The nanobody in this run covered a patch of a family 2 glycosyl transferase from Bacillales, made up of a β-strand, the loops at either end of it and neighbouring helices. That surface offered exposed backbone, several hydrophobic side chains and a few charges.

Target sequence, possibly a single domain: MLPKVSIIIPFYNDPYVDQAIVSALYQTYPNVEIIVVDDGSTKHQDVIAPYRSRIIYLGKANGGTGSALNYGIKMATGKYVA

Starting nanobody: QVQLVESGGGVVQTGDSLMLSCTVSGHTSGIFTPGWFRQTPRKQREFVAAINSLNDEEIYGNSVKGRFTVSRDNAKNMVYLRMNSLKPEDTAVYFCAVANAYISGVVRPQFFDYWGQGTQVTVSS

Here is the predicted structure of the unmutated complex.
């Protein structure tokens, strides 16, 4: 039984956030949950659409990267957080 | 203070339709996701449906996809769950819930900040 790892990806108006998601999905470790925290983006949310069923997406009011990471950690269920 | 009140539950027959309503008072922020969960006595609370405020994207649990429709009416502060083709396994207490976040993808009860008291739906065979 492999412990779950939570990968938290903060997102704010980054047109390349899908590259971070793909990198997390290509991990060889099988027991991961991917949490994208949208820190109040106004654009580029559409790049996440192909991955929607394979991730947790949580959008919140803008509060900065630290705020986004803290929110992701609060919602994570993995034994380890990355 | 956000308050959620469900209504519309009852006893129906297999194959019937039923619509649940949820009144959302106390105004959430502009970033929110109302949704529906259900609970049977011996199981964990199960996600049913949600509709986020970003683009009115609808998200459904696998067991209800194609049969249930979630909707909302912002002018009336209402959230609805239209349940078609009801089965005995749909028998549960149905809870309205609201998250102070836009939710897309995988949905868990821990993402929701506010919960109603629930309304019973019973589907007879």
């Amino acid at each position: 039984m492999l412990p779950k790892v939570s990968i938290i990806i903060p997102f704010y108006n980054d047109p390349y956030v899908d590259q971070a998601i793909v990198s997390a999905l290509y991990q060889t470790y099988p027991n991961v949950e991917i949490i994208v925290v949208d820190d109040g983006s106004t654009k580029h949310q559409d790049v996440i659409a192909p991955y929607r069923s394979r991730i947790i997406y949580l959008g919140k009011a803008n509060g900065g990267t630290g705020s986004a990471l803290n929110y992701g950690i609060k919602m994570a269920t993995g034994k380890y957080v990355a | 203070q956000v308050q959620l009140v469900e209504s519309g539950g009852g006893v129906v027959q297999t194959g019937d339709s039923l619509m649940l309503s949820c009144t959302v008072s106390g105004h959430t922020s502009g970033i929110f996701t109302p949704g529906w969960f259900r609970q049977t006595p011996r199981k964990q609370r199960e996600f049913v449906a949600a509709i986020n405020s970003l683009n009115d994207e609808e998200i459904y649990g696998n067991s209800v996809k194609g049969r249930f429709t979630v909707s909302r009416d912002n002018a009336k502060n209402m959230v609805y769950l239209r349940m078609n083709s009801l089965k005995p396994e749909d028998t549960a207490v149905y809870f309205c819930a609201v998250a102070n976040a836009y939710i897309s993808g995988v949905v868990r009860p821990q993402f929701f900040d506010y919960w109603g008291q629930g309304t019973q739906v019973t589907v007879s065979s």

Residues are numbered sequentially along each chain, without an antibody numbering scheme. All structures and outcomes were computed rather than measured, with effects on binding judged by how a structure predictor rated the interface.

At the start, the binder's CDR3 ran along the strand, where Tyr102, Ser104 and Val106 made backbone hydrogen bonds with the target's Gly59, Tyr57 and Ile55, respectively. The binder's Phe111 lay against target Ile56, Leu58 and Met75. Salt bridges joined binder Glu57, in CDR2, to target Arg52, and binder Arg108 to target Glu33.

## Trial 1: positions 105, 106 and 110

Three CDR3 substitutions, Gly105 to Ile, Val106 to Gly and Gln110 to Glu, together ranked worse than the starting design. The variant could not be placed on the target with confidence. Gly105 had only grazed the target, Val106 had rested on target Ile55 and Ile56, and Gln110 had hydrogen-bonded to the backbone of target Met75. Lost packing or altered loop flexibility may have mattered, but no single substitution could be blamed.

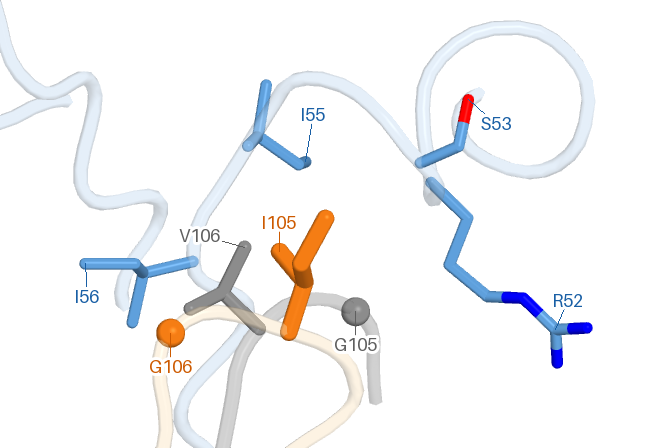
Gly105 to Ile and Val106 to Gly near target Arg52, Ile55 and Ile56, with old side chains gray, new ones orange and target residues blue. Each close-up shows one of several predicted models, with close polar atoms joined by dashes; some don't hold up in repeat predictions, and the text doesn't count them.

## Trial 2: position 101

Ala101 to Leu, in CDR3, underperformed the starting design in silico. The alanine had made only glancing contact with the target's Gly59 and Tyr71, and with leucine no reliable binding arrangement emerged. Leucine may have reached too far for the available space.

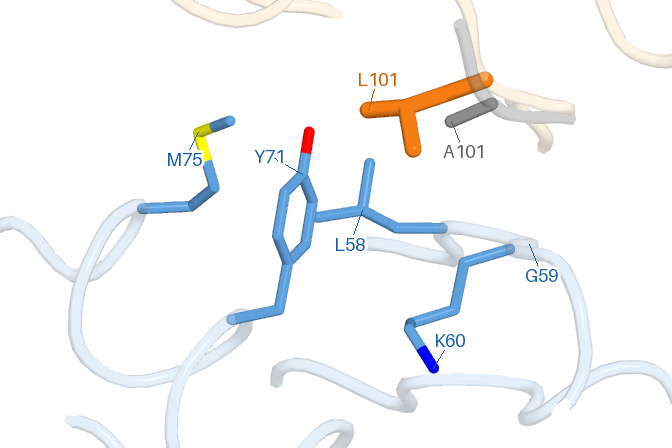
Ala101 to Leu beside target Gly59 and Tyr71.

## Trial 3: position 106

Val106 to Ile improved the modelled interface, and this became the best design so far. Like valine, isoleucine made the backbone hydrogen bond to target Ile55 and nestled against Ile55 and Ile56. With the contacts unchanged, one inference was that its extra carbon fitted this hydrophobic patch more closely while keeping the β-branched shape that suits a strand.

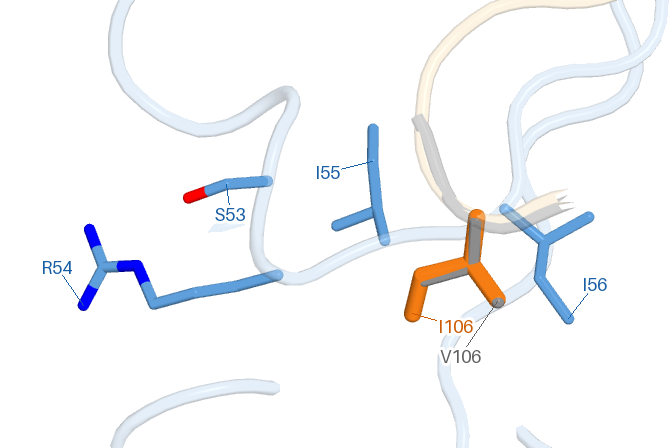
Val106 to Ile beside target Ile55 and Ile56.

## Trial 4: positions 100, 102 and 106

Asn100 to Lys, Tyr102 to Phe and Ile106 to Ser, all in CDR3, ranked about level with the best design so far and were not kept. Neither residue at 100 touched the target consistently, and Phe102 preserved tyrosine's contacts with target Tyr57 and Gly59. Ser106 still met target Ile56 but lost Ile55, including the backbone bond. New contacts elsewhere, such as binder Ile103 with target Leu58 and binder Arg108 with target Met75, may have compensated.

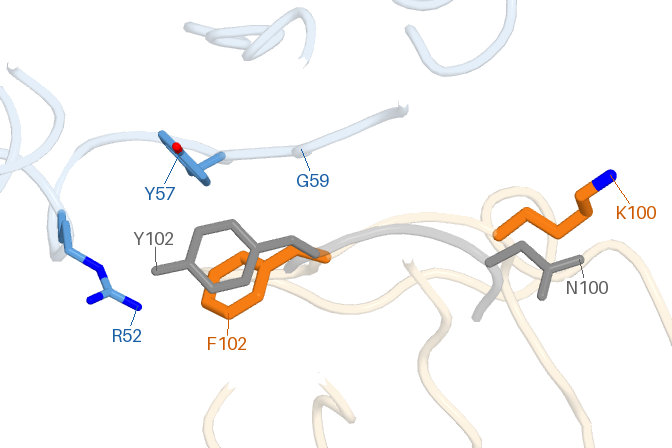
Tyr102 to Phe and Asn100 to Lys, with target Arg52, Tyr57 and Gly59.

## Trial 5: position 103

With Ile103 to Trp, predicted binding was far weaker. This CDR3 isoleucine had merely brushed the target's Tyr57 and Leu58, yet the tryptophan variant had no dependable placement. Because the position lay between two residues bonded to the target's backbone, a bulky ring might have disturbed that pairing.

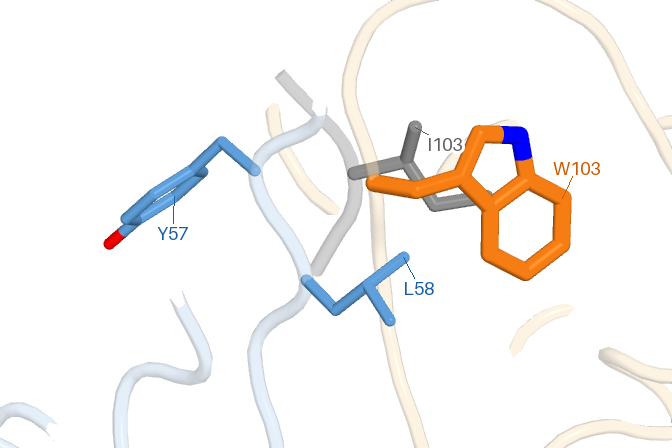
Ile103 to Trp near target Tyr57 and Leu58.

## Trial 6: position 57

Glu57 to Asp, in CDR2, left the ranking essentially unchanged and was not adopted. The shorter acid lost the salt bridge to target Arg52 and found no other steady partner, while binder Ala101 gained contact with target Tyr71. The bridge therefore appeared dispensable in this setting.

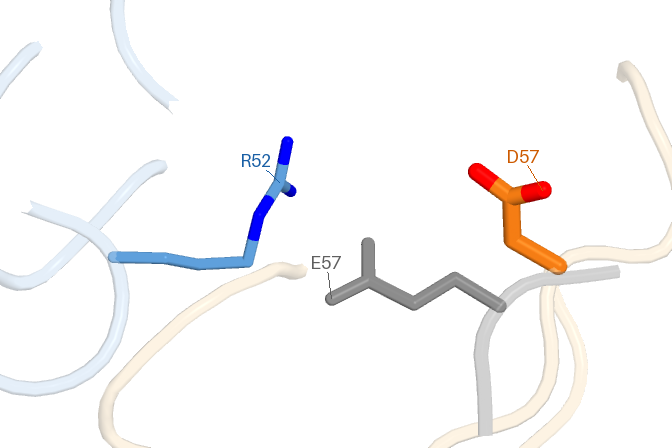
Glu57 to Asp near target Arg52.

## Trial 7: position 104

The modelled interface deteriorated with Ser104 to Glu, in CDR3. Serine had hydrogen-bonded to target Arg52. Glutamate formed a salt bridge and packed against that arginine, and it kept the backbone bond to target Tyr57. These contacts did not explain the decline, although the cost of stripping water from a carboxylate may have outweighed the new charge pairing.

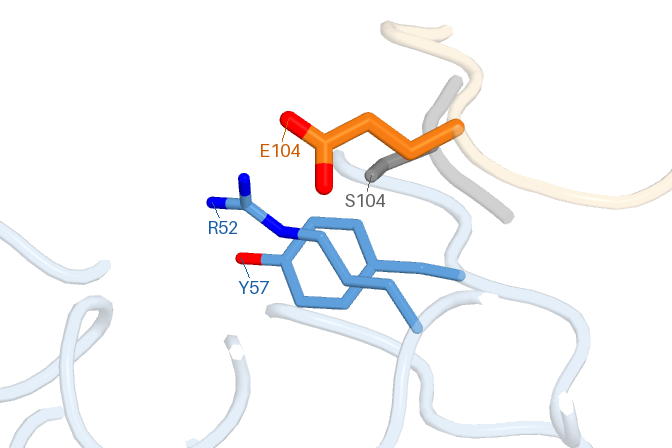
Ser104 to Glu beside target Arg52 and Tyr57.

## Trial 8: position 104

Ser104 to Asn performed on a par with the best design so far, so serine stayed. Asparagine retained the hydrogen bonds to target Arg52 and the Tyr57 backbone, and added packing against Arg52. One neutral polar side chain could apparently stand in for another.

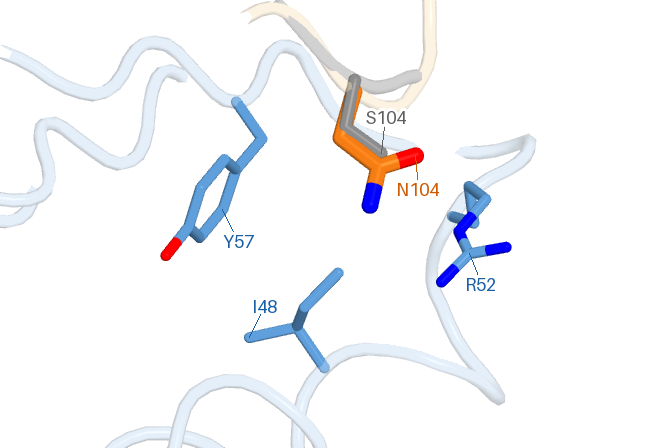
Ser104 to Asn with target Ile48, Arg52 and Tyr57.

## Trial 9: positions 57, 102 and 111

Glu57 to Ala in CDR2, with Tyr102 to Asp and Phe111 to Tyr in CDR3, ranked far worse. The prediction settled on no convincing complex. The substitutions removed the acid paired with target Arg52, put a charge where a ring had covered target Tyr57 and Gly59, and added a hydroxyl to the ring facing target Ile56, Leu58 and Met75. Polar groups on those packed surfaces were plausible causes, but their effects could not be separated.

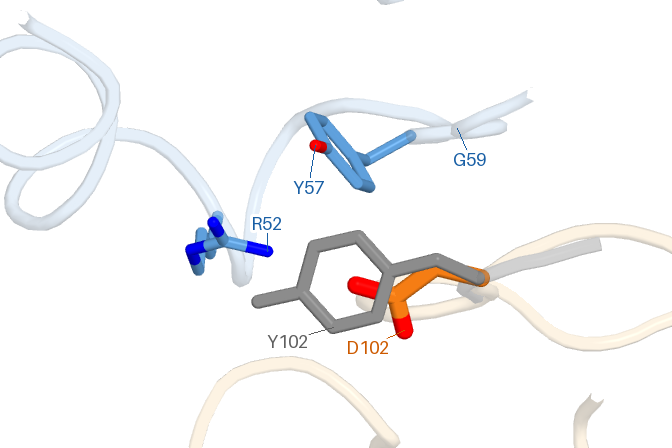
Tyr102 to Asp with target Arg52, Tyr57 and Gly59.

## Trial 10: position 108

Arg108 to His, in CDR3, made little difference to predicted binding and was set aside. Arginine had bridged to target Glu33 and hydrogen-bonded to Thr77, but had also sat near the positive Lys4. Histidine simply leaned on Thr77, while binder Gln110 gained hydrogen bonds to the backbone of target Lys74 and Ala76. Those bonds and relief from repulsion may have offset the losses.

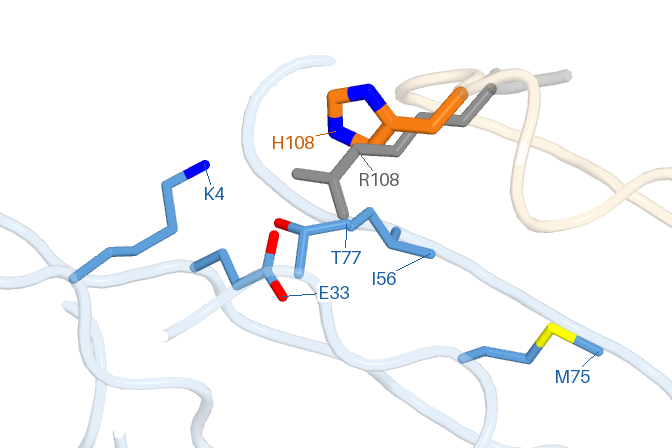
Arg108 to His near target Lys4, Glu33 and Thr77.

## Trial 11: positions 54, 101 and 110

Leu54 to Ile in CDR2, combined with Ala101 to Pro and Gln110 to Glu in CDR3, underperformed by a wide margin. The binder's position on the target became uncertain, although none of the original residues had made more than light contact in the best design so far. Proline could have distorted the backbone just before the strand pairing. Glu110 had also appeared in the first trial, but was never tested alone.

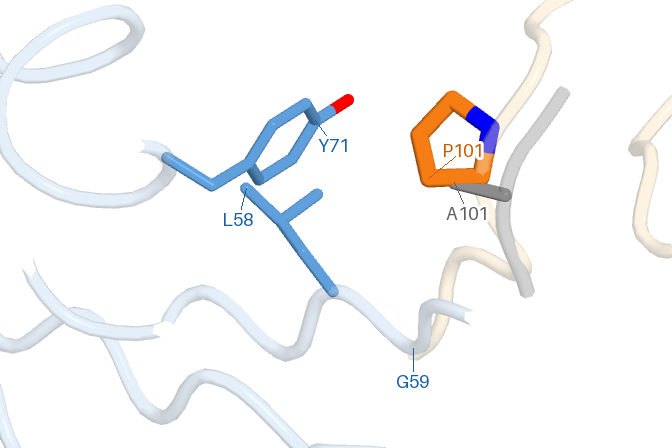
Ala101 to Pro with target Leu58, Gly59 and Tyr71.

## Trial 12: position 106

Ile106 to Thr ranked worse. Threonine stayed against target Ile56 but lost both the packing and the backbone bond with Ile55, suggesting that β-branching without hydrophobic bulk was not enough. Serine had lost the same contacts in trial 4 without an overall penalty, though there two other substitutions might have masked the cost.

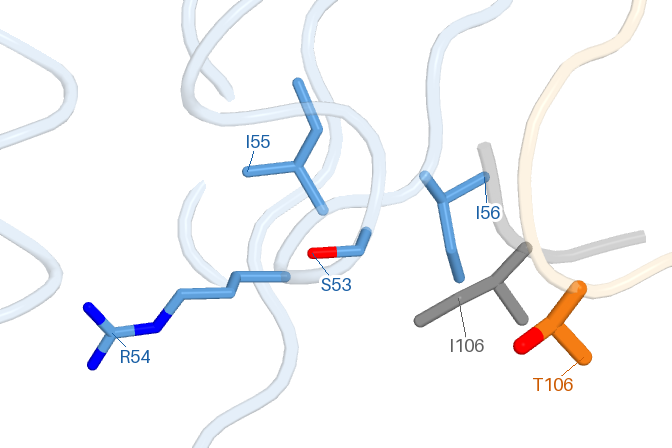
Ile106 to Thr beside target Ile55 and Ile56.

## Trial 13: positions 101, 102 and 104

Together, Ala101 to Ser, Tyr102 to Gln and Ser104 to Lys outperformed the best design so far in silico, and all three were carried forward. Ser101 packed against target Tyr71 and hydrogen-bonded to it, where alanine had hardly reached. Gln102 kept its predecessor's contacts with target Gly59 but gave up Tyr57. Lys104 remained paired with target Tyr57, and its hydrogen bond to Arg52 now involved backbone. Binder Ile106 also gained contact with target Ser53. This trial alone could not apportion the credit.

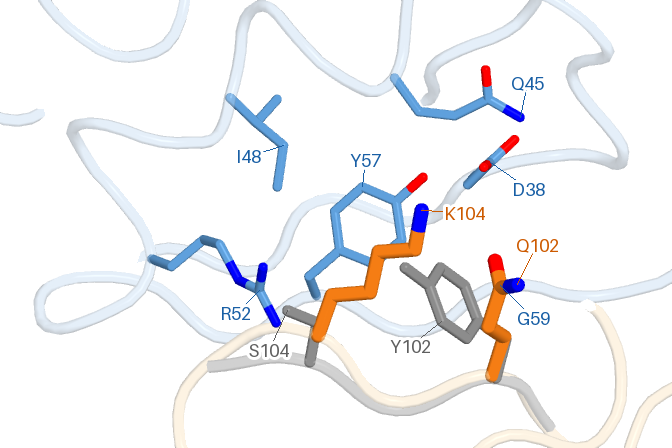
Ser104 to Lys and Tyr102 to Gln with target Arg52, Tyr57 and Gly59.

## Trial 14: position 101

Predicted binding grew stronger with Ser101 to Val, giving a new best design so far. Valine gave up the hydrogen bond to target Tyr71 but packed against both Tyr71 and Gly59. Compact hydrophobic filling seemed more valuable here than the polar bond, whereas the longer leucine, tried in an earlier background, had perhaps overfilled the space.

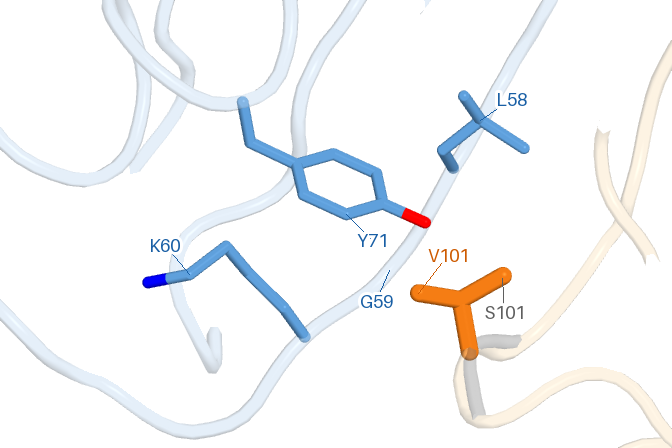
Ser101 to Val beside target Gly59 and Tyr71.

## Trial 15: position 103

Ile103 to Ser caused a large deterioration in the modelled interface. Isoleucine's contact with target Tyr57 and Leu58 had been slight, yet the serine variant could not be positioned reliably. Since both a larger and a smaller replacement had fared badly, isoleucine probably helped hold CDR3 in shape.

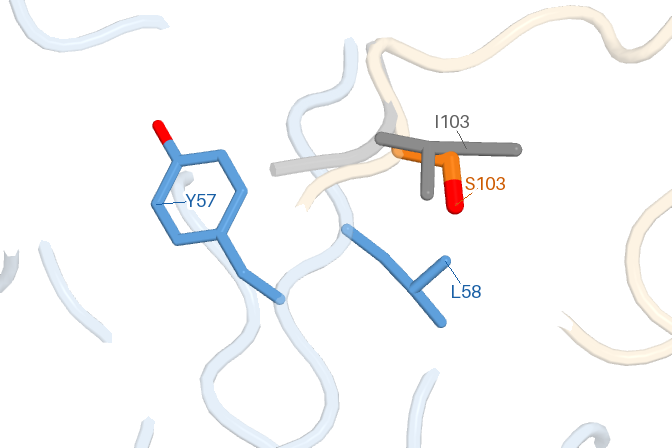
Ile103 to Ser near target Tyr57 and Leu58.

## Trial 16: position 102

Gln102 to Tyr, which restored the starting residue, ranked worse. Both residues packed on target Gly59 and bonded to its backbone, and the tyrosine variant even added a contact between binder Ile31, in CDR1, and target Lys60. The contacts offered no explanation, but the comparison favored glutamine alongside Val101 and Lys104.

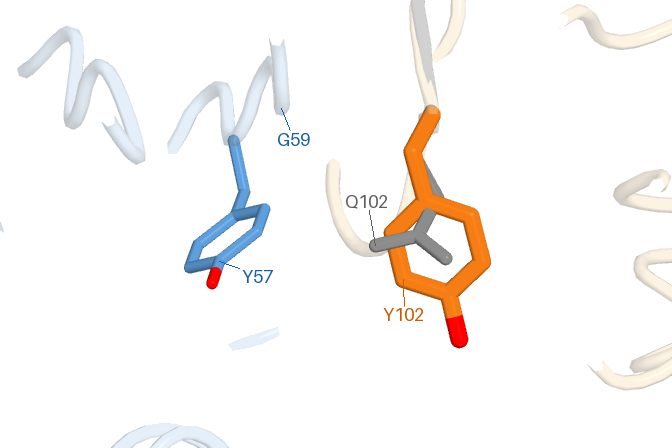
Gln102 to Tyr beside target Tyr57 and Gly59.

## Trial 17: position 57

Glu57 to Trp weakened predicted binding and was not retained. Tryptophan lay against target Arg52 in place of the salt bridge. Binder Ile106 gained contact with target Ile56, but binder Lys104 lost its hydrogen bond to Arg52. Aspartate had earlier dropped the bridge without penalty, so the ring's bulk, perhaps displacing the arginine, was the likelier cause.

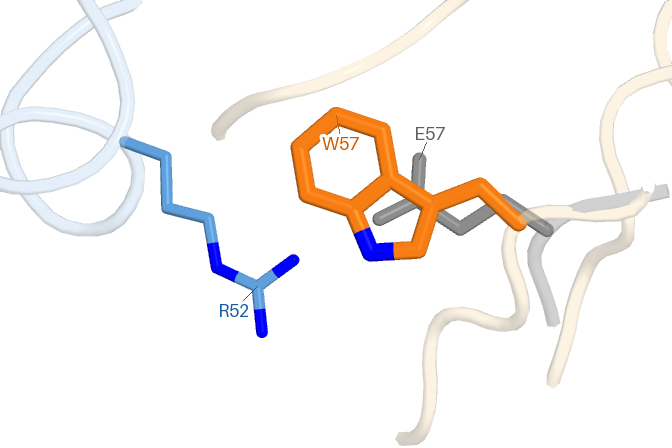
Glu57 to Trp beside target Arg52.

## What the predictions favored

The overall best design came from trial 14. It carried Ala101 to Val, Tyr102 to Gln, Ser104 to Lys and Val106 to Ile, ranked far better than the start, and had a confidently predicted interface.

Final nanobody: QVQLVESGGGVVQTGDSLMLSCTVSGHTSGIFTPGWFRQTPRKQREFVAAINSLNDEEIYGNSVKGRFTVSRDNAKNMVYLRMNSLKPEDTAVYFCAVANVQIKGIVRPQFFDYWGQGTQVTVSS

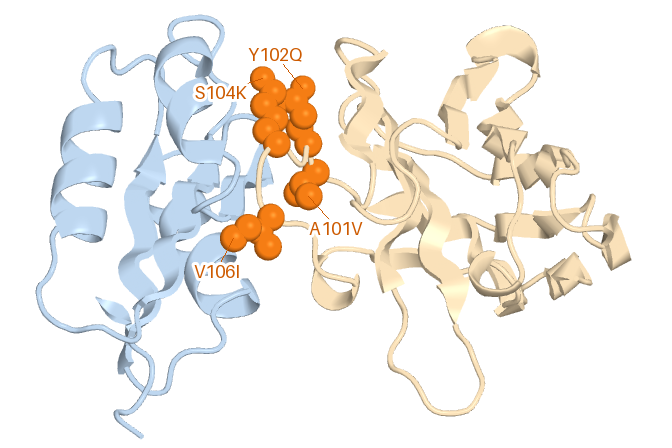
The final complex, with the target pale blue, the binder pale orange and side chains that differ from the start as orange spheres.

The predictions favored a CDR3 whose positions 102, 104 and 106 paired backbone to backbone with target Gly59, Tyr57 and Ile55. They preferred compact, hydrophobic valine at 101 against target Tyr71, glutamine over tyrosine at 102 in the final setting, and isoleucine at 103 and 106. Position 104 accepted serine, asparagine or, with accompanying substitutions, lysine. Phe111 remained on target Ile56, Leu58 and Met75, though it was never varied alone. The salt bridges from binder Glu57 and Arg108 stayed too, but each could be lost with little predicted cost.

The substitutions to avoid, according to these predictions, were tryptophan at 57, leucine at 101, tryptophan or serine at 103, glutamate at 104 and threonine at 106. Overall, the modelled target favored an intact backbone pairing, supported by hydrophobic side chains of the right size, over added bulk or an extra salt bridge.